The target is a DUF2750 domain-containing protein from Gammaproteobacteria.

Target sequence: MSITSKTDEEIIAIAQPMIDAVVNASNRQDWAAFCAYQTDEEAQDPNNKEHVLKLWQENEFFTSLSLDREILAVLRNNEVAQIVWKQTSDVVPGERLARYFIKEIDQQIKEIGFLIN

Starting binder sequence: RYYDEDFKTLKELLEYYGIDADEDTLRQNYFETEDPHVDFLLLPVDENLKLLIEFDAETGEIIELYVDEKEQ

The predicted pose of the binder on its target:
């Protein structure tokens, strides 16, 4: 079933627990939990892991992410749903635009992108 | 990219859809980033089309366009 045929509310209901899990994993610096929804190719890519580990080491924002979020938009095109919100930190001031990309692959909902700008 | 249209700049995109660049209206959906050369604009074009536009804040050049096209 294509994720892009669902309503905003349906997509958000699917994505919120995934986003909660990846945010909690980031706050714990738990790579196994952080990559749990990624494709095998991305989860096993050493460049992906090194990048994330470096962010955790260098930037307190990414290890203190707030679990409170207001979804700004859902965008769906070409079998991909993008969920957009303002991400904040419990300790670092400022707001950053967060974007989470999901797609159904082999009857599983996978994360195919997570970007905080 | 998901969208088939290929705009070079934010100005071209706004002109194409006939959207007034009223600063106050655009400001509500305008997002700066940690990169001083990258901003985002969330643009509800009409009831069936919504765009998230990643662009260079200095030149107005579009970096990436993300589309929501509602079916049915």
């Amino acid at each position: 079933m294509s994720i892009t045929s669902k309503t905003d509310e349906e997509i958000i209901a699917i994505a919120q627990p995934m986003i909660d899990a990846v945010v909690n994993a980031s706050n714990r610096q738990d790579w196994a939990a952080f990559c749990a929804y990624q494709t095998d190719e991305e989860a096993q890519d050493p460049n992906n892991k090194e990048h994330v580990l470096k962010l955790w080491q260098e930037n307190e924002f990414f290890t203190s992410l707030s679990l409170d979020r207001e979804i700004l938009a859902v965008l769906r095109n070409n079998e991909v749903a993008q969920i957009v919100w303002k991400q904040t930190s419990d300790v670092v001031p400022g707001e950053r635009l967060a974007r989470y990309f999901i797609k159904e692959i082999d009857q599983q909902i996978k994360e195919i992108g997570f970007l905080i700008n | 990219r998901y969208y088939d249209e290929d705009f070079k700049t934010l100005k071209e995109l706004l002109e194409y859809y006939g959207i007034d660049a009223d600063e106050d209206t655009l400001r509500q959906n305008y997002f700066e980033t940690e990169d001083p050369h990258v901003d985002f604009l969330l643009l509800p074009v009409d009831e069936n089309l919504k765009l998230l536009i990643e662009f260079d804040a200095e030149t107005g050049e579009i970096i990436e366009l993300y589309v929501d096209e509602k079916e049915q």

All structures and effects on binding described here are computed, and none has been tested by experiment.

The first candidate makes the loop substitution Y2D, and computed binding goes down. The binder's Y2 only grazes target N77, and aspartate keeps no steady contact. So small a loss does little to explain the result. The starting design remains the running best.

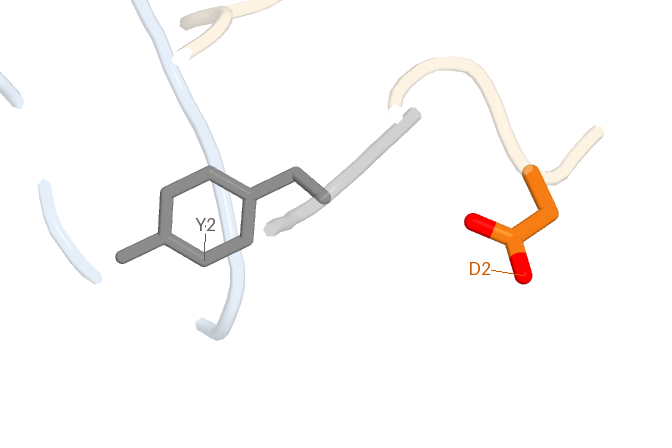
Y2D, with the old binder laid onto the new pose and no target residue near enough to draw; close-ups show old side chains in gray, new ones in orange and target residues in blue. Throughout, dashed lines are the polar contacts of just the one model drawn; some don't hold up in repeat predictions, and the text doesn't count them.

Combining Y3G, E34D, L52I and Y66L is predicted to impair binding severely. The candidate has no reliable placement on the target. In the running best, E34 meets target R96 and N117, L52 rests against L75, and Y66 lies on F101 while hydrogen bonding to R99. Three contacting positions change together, so none can be blamed alone.

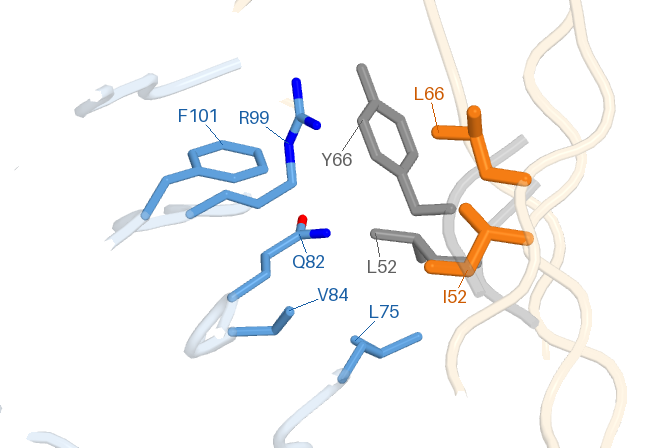
L52I and Y66L laid onto the earlier pose, near target L75, R99 and F101.

The set F31W, E34H, V67I and K70R is disfavored by the calculation. The larger ring of W31 reaches the same target residues as phenylalanine, L72, K86 and L97. H34 retains the backbone hydrogen bond to target N117 but leaves R96, and I67 remains marginal. R70 gains a salt bridge to target D8 but also presses against the positively charged R76, which may offset the gain.

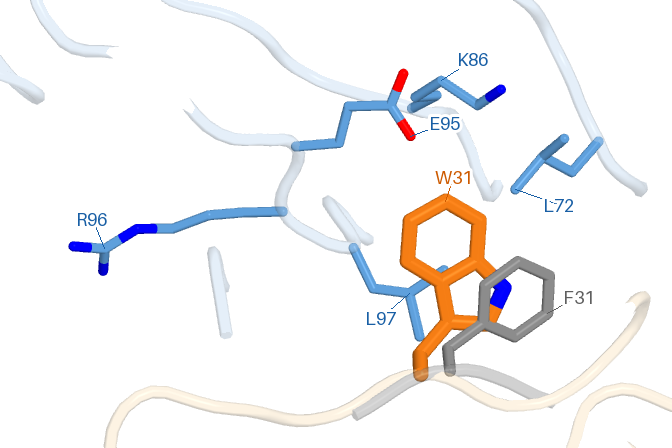
F31W beside target L72, K86 and L97.

With E34W, F40L, L52K and Y66F, computed binding goes down sharply, and no dependable pose emerges. Phenylalanine at 66 lacks the hydroxyl that could bond to target R99, lysine puts a charge where L52 met target L75, and the side chains facing target R96 and L97 change too. Their effects cannot be separated.

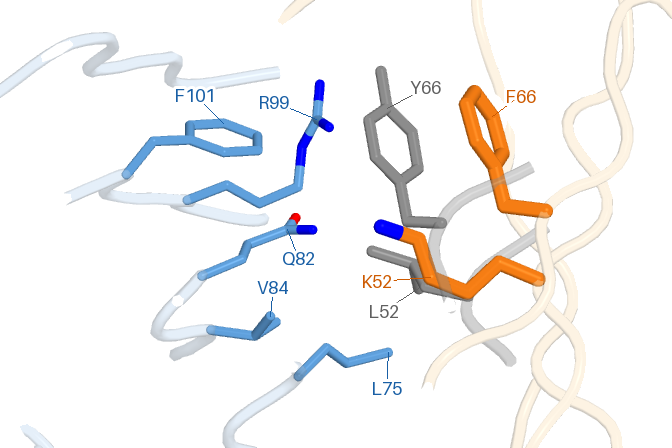
Y66F and L52K laid onto the earlier pose, near target L75, R99 and F101.

The single substitution K70P is predicted to improve binding. Lysine in this binder loop has no lasting partner, whereas proline lies against target R76. Next door, the binder's E71 gains hydrogen bonds to target T4, one of them between backbones, and touches S5. Proline restricts backbone rotation and plausibly holds the binder's tail where those contacts can form. This candidate becomes the running best.

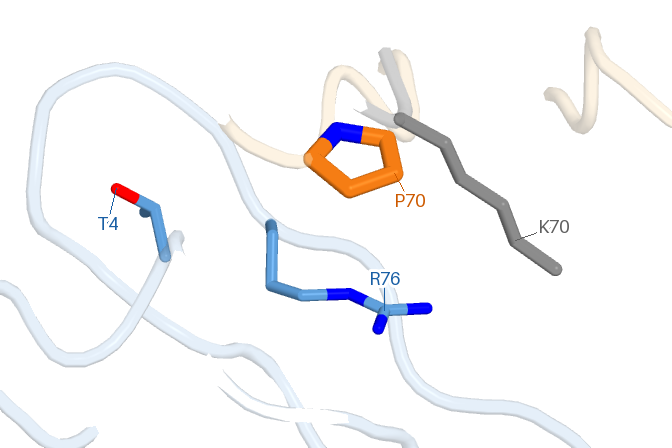
K70P with target T4 and R76.

D68N is computed to be unfavorable. The binder's D68 touches target L75 and engages R76 through both a salt bridge and a hydrogen bond to its backbone. Neutral asparagine keeps only a hydrogen bond to R76, made through its own backbone. Binder V67 gains a backbone pairing with R76, but E34 loses its contacts and K50 loses a salt bridge to target D8. The lost charge pairs probably outweigh the gains in this setting.

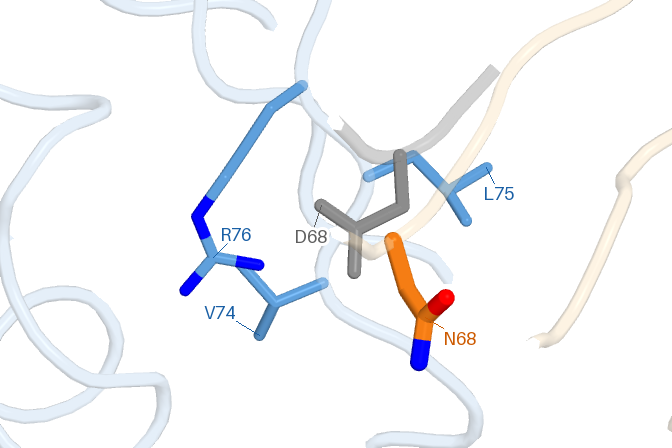
D68N beside target V74, L75 and R76.

F40V, in the binder's second strand, is strongly disfavored by the calculation. The F40 ring spans target L97, R99 and N117, and with valine the binder finds no convincing pose. A short side chain that branches close to the backbone may simply be unable to reach this surface.

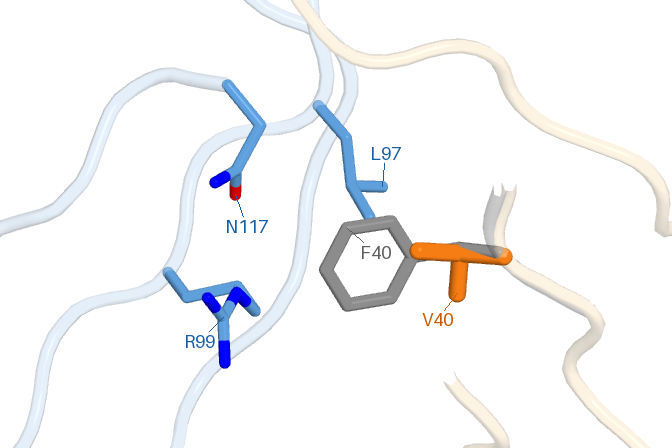
F40V laid onto the earlier pose, with target L97, R99 and N117.

The pair E34D and E69N is predicted to be harmful. D34 forms a salt bridge with target R96 but gives up the backbone hydrogen bond to N117. N69 loses the backbone pairing that E69 has with target R76, and binder E71 no longer hydrogen bonds to T4. One new charge pair apparently does not repay several lost hydrogen bonds.

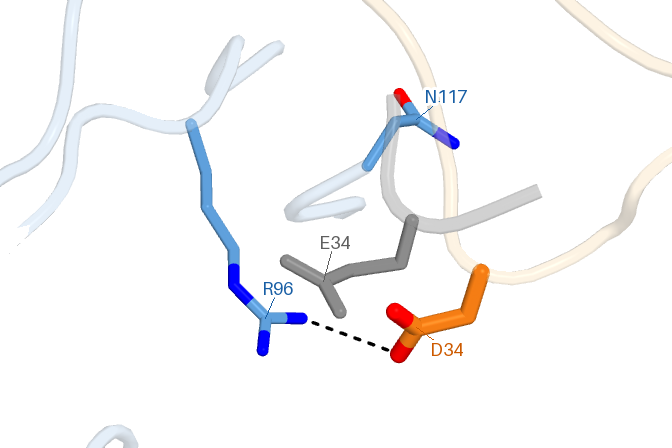
E34D with target R96 and N117.

Together, R1D, Y66W, V67S and D68N are predicted to be helpful. In the binder's fourth strand, W66 gives up tyrosine's hydrogen bond to target R99 and spreads across L75, R76, N77, V80, Q82 and F101. Its broad indole ring suits a patch made of nonpolar side chains and the flanks of polar ones. S67 pairs with the backbone of target R76, and N68 keeps a hydrogen bond to that residue without the salt bridge. Position 1 stays out of contact.

Elsewhere, binder K50 bonds to the backbone of target L72 and E71 reaches N77 and N78, while E34 disengages and F31 leaves L72. Because D68N is unfavorable alone, the gain probably comes from its companions or from the combination. W66 is the likeliest contributor, though it is not isolated. All four substitutions enter the running best.

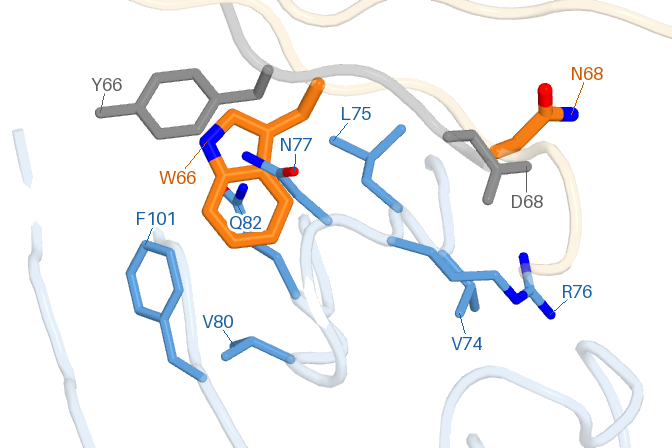
Y66W and D68N among target L75, R76, N77, V80, Q82 and F101.

Computed binding goes down with F31Y, in the binder's first strand. Both rings lie against target K86 and L97, so the contacts do not account for the cost of the added hydroxyl.

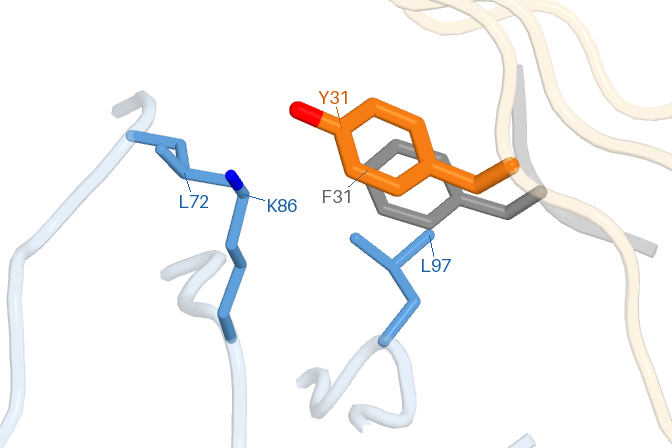
F31Y near target L72, K86 and L97.

A candidate carrying F31Y, T33N, K50R and L65E is computed to be highly unfavorable. Y31 now touches only target L97, and N33 only brushes N117, against which threonine sits firmly. R50 preserves the hydrogen bond to the backbone of target L72, and both E65 and binder E64 gain hydrogen bonds to N77. These polar gains do not rescue the design, perhaps because packing around positions 31 and 33 has thinned.

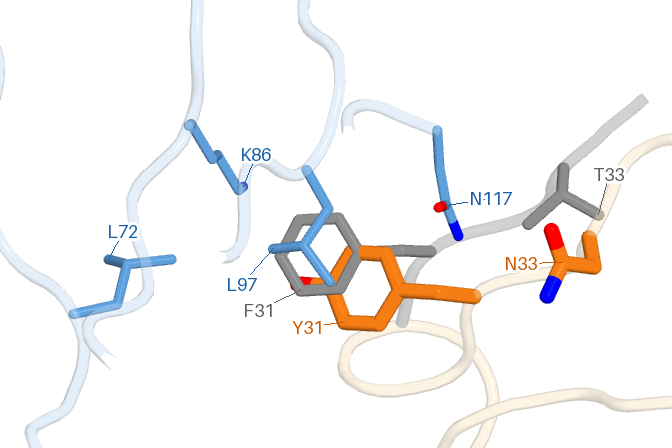
F31Y and T33N with target L72, K86, L97 and N117.

K50F, N68M, E69Q and E71Q are predicted to impair binding greatly, and the model cannot settle on a pose. Phenylalanine cannot supply the side-chain hydrogen bond from K50 to target L72. The other substitutions alter the binder loop that holds target R76 and, through E71, bonds to T4, N78 and E79. Any of these changes could contribute.

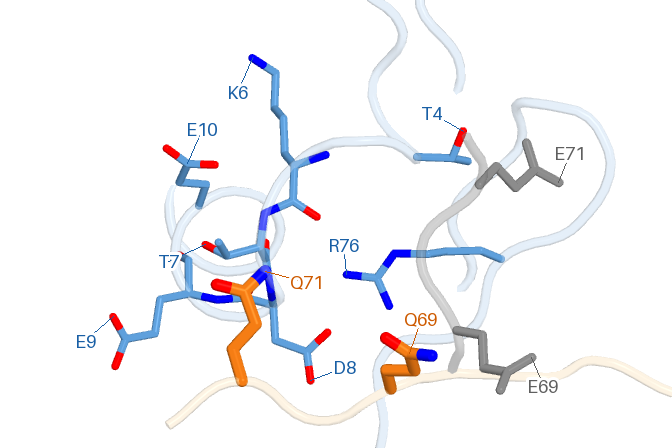
E71Q and E69Q laid onto the earlier pose, near target T4, K6, D8 and R76.

The calculation disfavors L52K with E69K. In the binder's third strand, K52 still lies on target L75 and also reaches Q82, but it brings a positive charge close to R99. K69, like the glutamate before it, hardly meets target R76. Repulsion is a reasonable explanation, although binder F31, F40 and L42 each lose a contact as well.

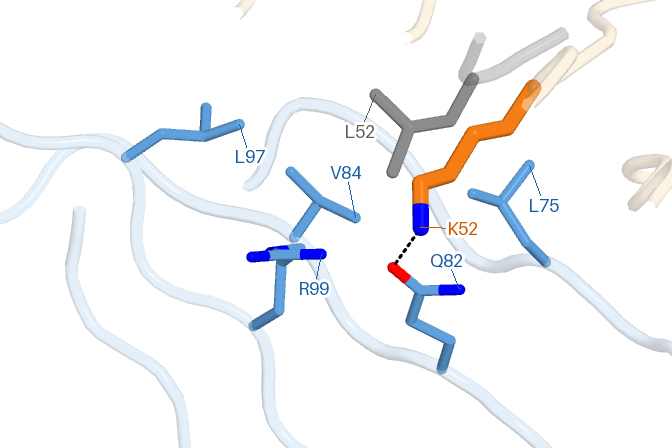
L52K near target L75, Q82 and R99.

K50G with W66H is predicted to be very harmful. The binder shifts to a different pose, in which H66 touches target L72 instead of the broad patch under tryptophan. G50 loses lysine's hydrogen bond and merely grazes target L97. Removing two anchors at once probably leaves too little to fix the binder's position.

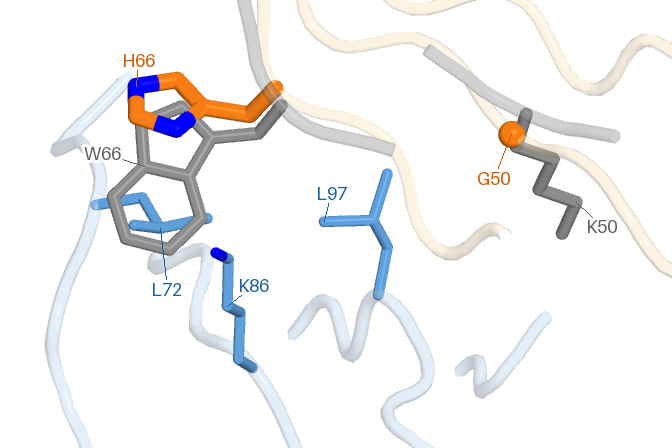
W66H and K50G, with the old binder laid onto the new pose, near target L72, K86 and L97.

Computed binding goes down steeply with F40E. Glutamate makes a salt bridge to target R99 and a hydrogen bond to N117, and binder E54 also pairs with R99. However, position 40 loses its contact with target L97, and binder L42 leaves A73. Even beside an arginine, this site seems to prefer nonpolar bulk, perhaps because burying a carboxylate costs more than the salt bridge returns.

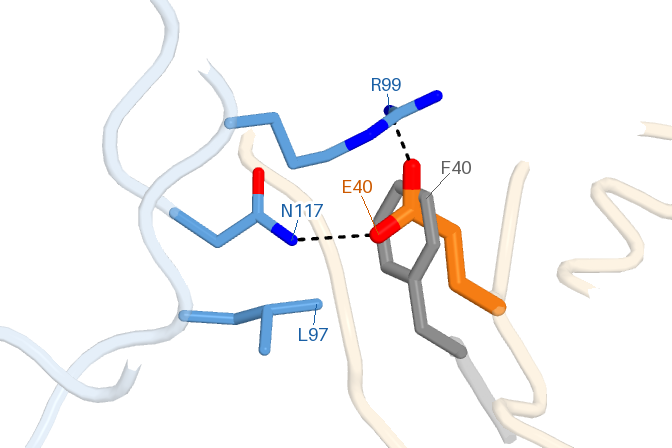
F40E with target L97, R99 and N117.

E34D on its own is predicted to be harmless, with no clear benefit. In the running best, E34 has no stable target contact, and aspartate adds a salt bridge to target R96. Such a loop contact may be worth little when water competes for both charges. The substitution is not kept.

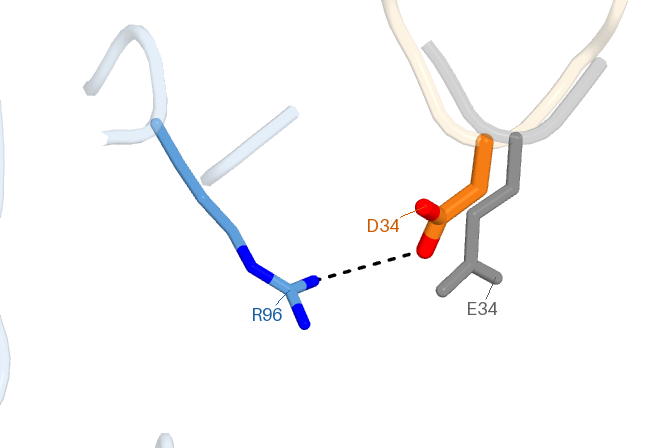
E34D and target R96.

F31Y combined with F40L is favored by the calculation. Y31 keeps the contacts with target K86 and L97, while L40 rests only on R99, giving up L97 and N117. Binder E64 gains a hydrogen bond to target N77, E71 trades packing on N78 for R76, and L42 leaves A73.

Since F31Y alone is unfavorable in the same background, the benefit appears to come from L40 or from the pairing. Leucine reaches farther than valine and lacks glutamate's charge, and it may let the surfaces settle better than phenylalanine does. Its presence in an earlier candidate without a pose says little, as three other positions changed there. Both substitutions join the running best.

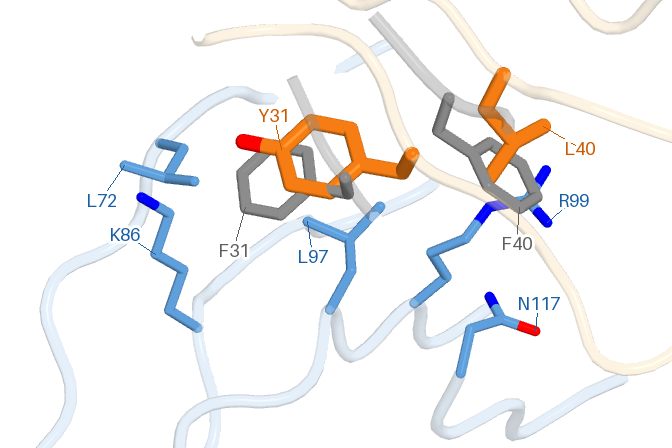
F40L and F31Y near target L72, K86, L97, R99 and N117.

L65I leaves computed binding essentially unchanged. Either side chain only skims target N77, and the added packing of binder E64 on N77 makes no clear difference. The running best keeps its leucine.

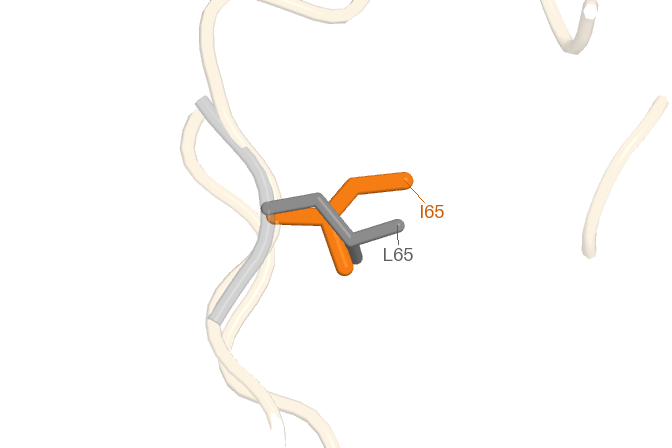
L65I, with no target residue near enough to draw.

The set L42Y, E54V, W66F and E69R is computed to be markedly unfavorable. Y42 adds a hydrogen bond to the backbone of target L72 and a contact with A73. V54 loses a faint contact with target R99, and R69 remains peripheral to R76. F66 covers only target L75 and N77, a fraction of tryptophan's footprint, and binder T33, E64 and E71 each lose an interaction. The smaller ring is a plausible cause, though it is not tested alone.

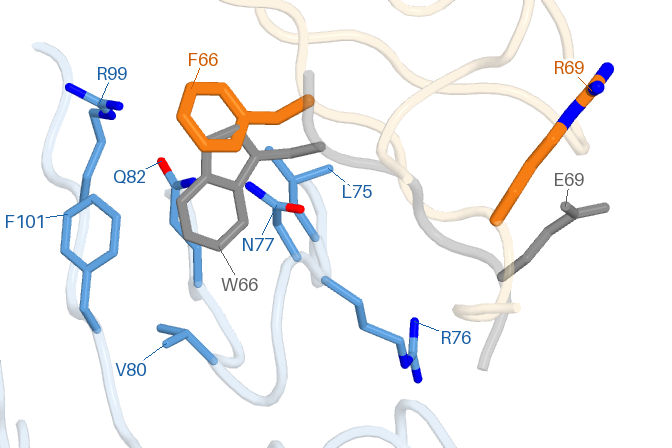
W66F and E69R near target L75, R76, N77, V80, Q82 and F101.

The best design overall carries R1D, F31Y, F40L, Y66W, V67S, D68N and K70P. Its predicted binding is far better than that of the starting design, and its interface is modeled with confidence.

Final binder sequence: DYYDEDFKTLKELLEYYGIDADEDTLRQNYYETEDPHVDLLLLPVDENLKLLIEFDAETGEIIELWSNEPEQ

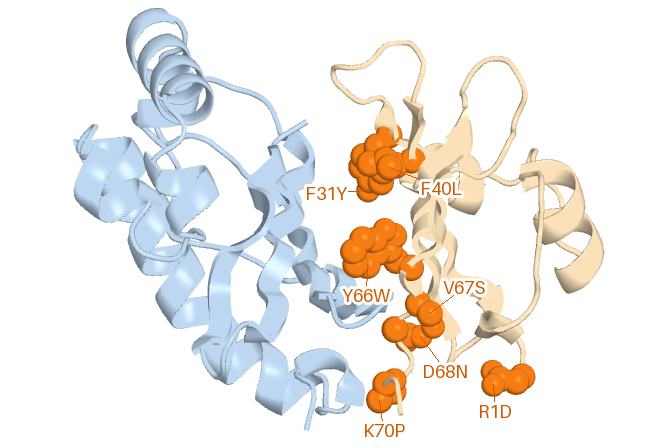
The final complex, with the target in pale blue, the binder in pale orange and the side chains that differ from the start as orange spheres.

The predictions favor a binder that covers the target's strands from L75 to F101 and holds on around R76 through backbone hydrogen bonds. Tryptophan at binder position 66 provides the broadest contact, with L52 beside it on target L75. S67 and N68 bond to target R76, while P70 appears to position E71 against T4 and the N77 to E79 loop. Position 40 favors a nonpolar side chain with enough reach to lie on target R99, best as leucine paired with Y31, whose ring meets K86 and L97. Supporting contacts come from binder T33 on target N117, L42 and K50 at L72, and E64 at N77.

The calculation argues against valine or glutamate at 40. On the less direct evidence of combined substitutions, it also disfavors smaller rings at 66, loss of the hydrogen-bond donor at 50, and positive charges beside target R76 or R99. N68 and Y31 are favored only in combination with other changes, and an added salt bridge is not in itself predicted to improve binding to this surface.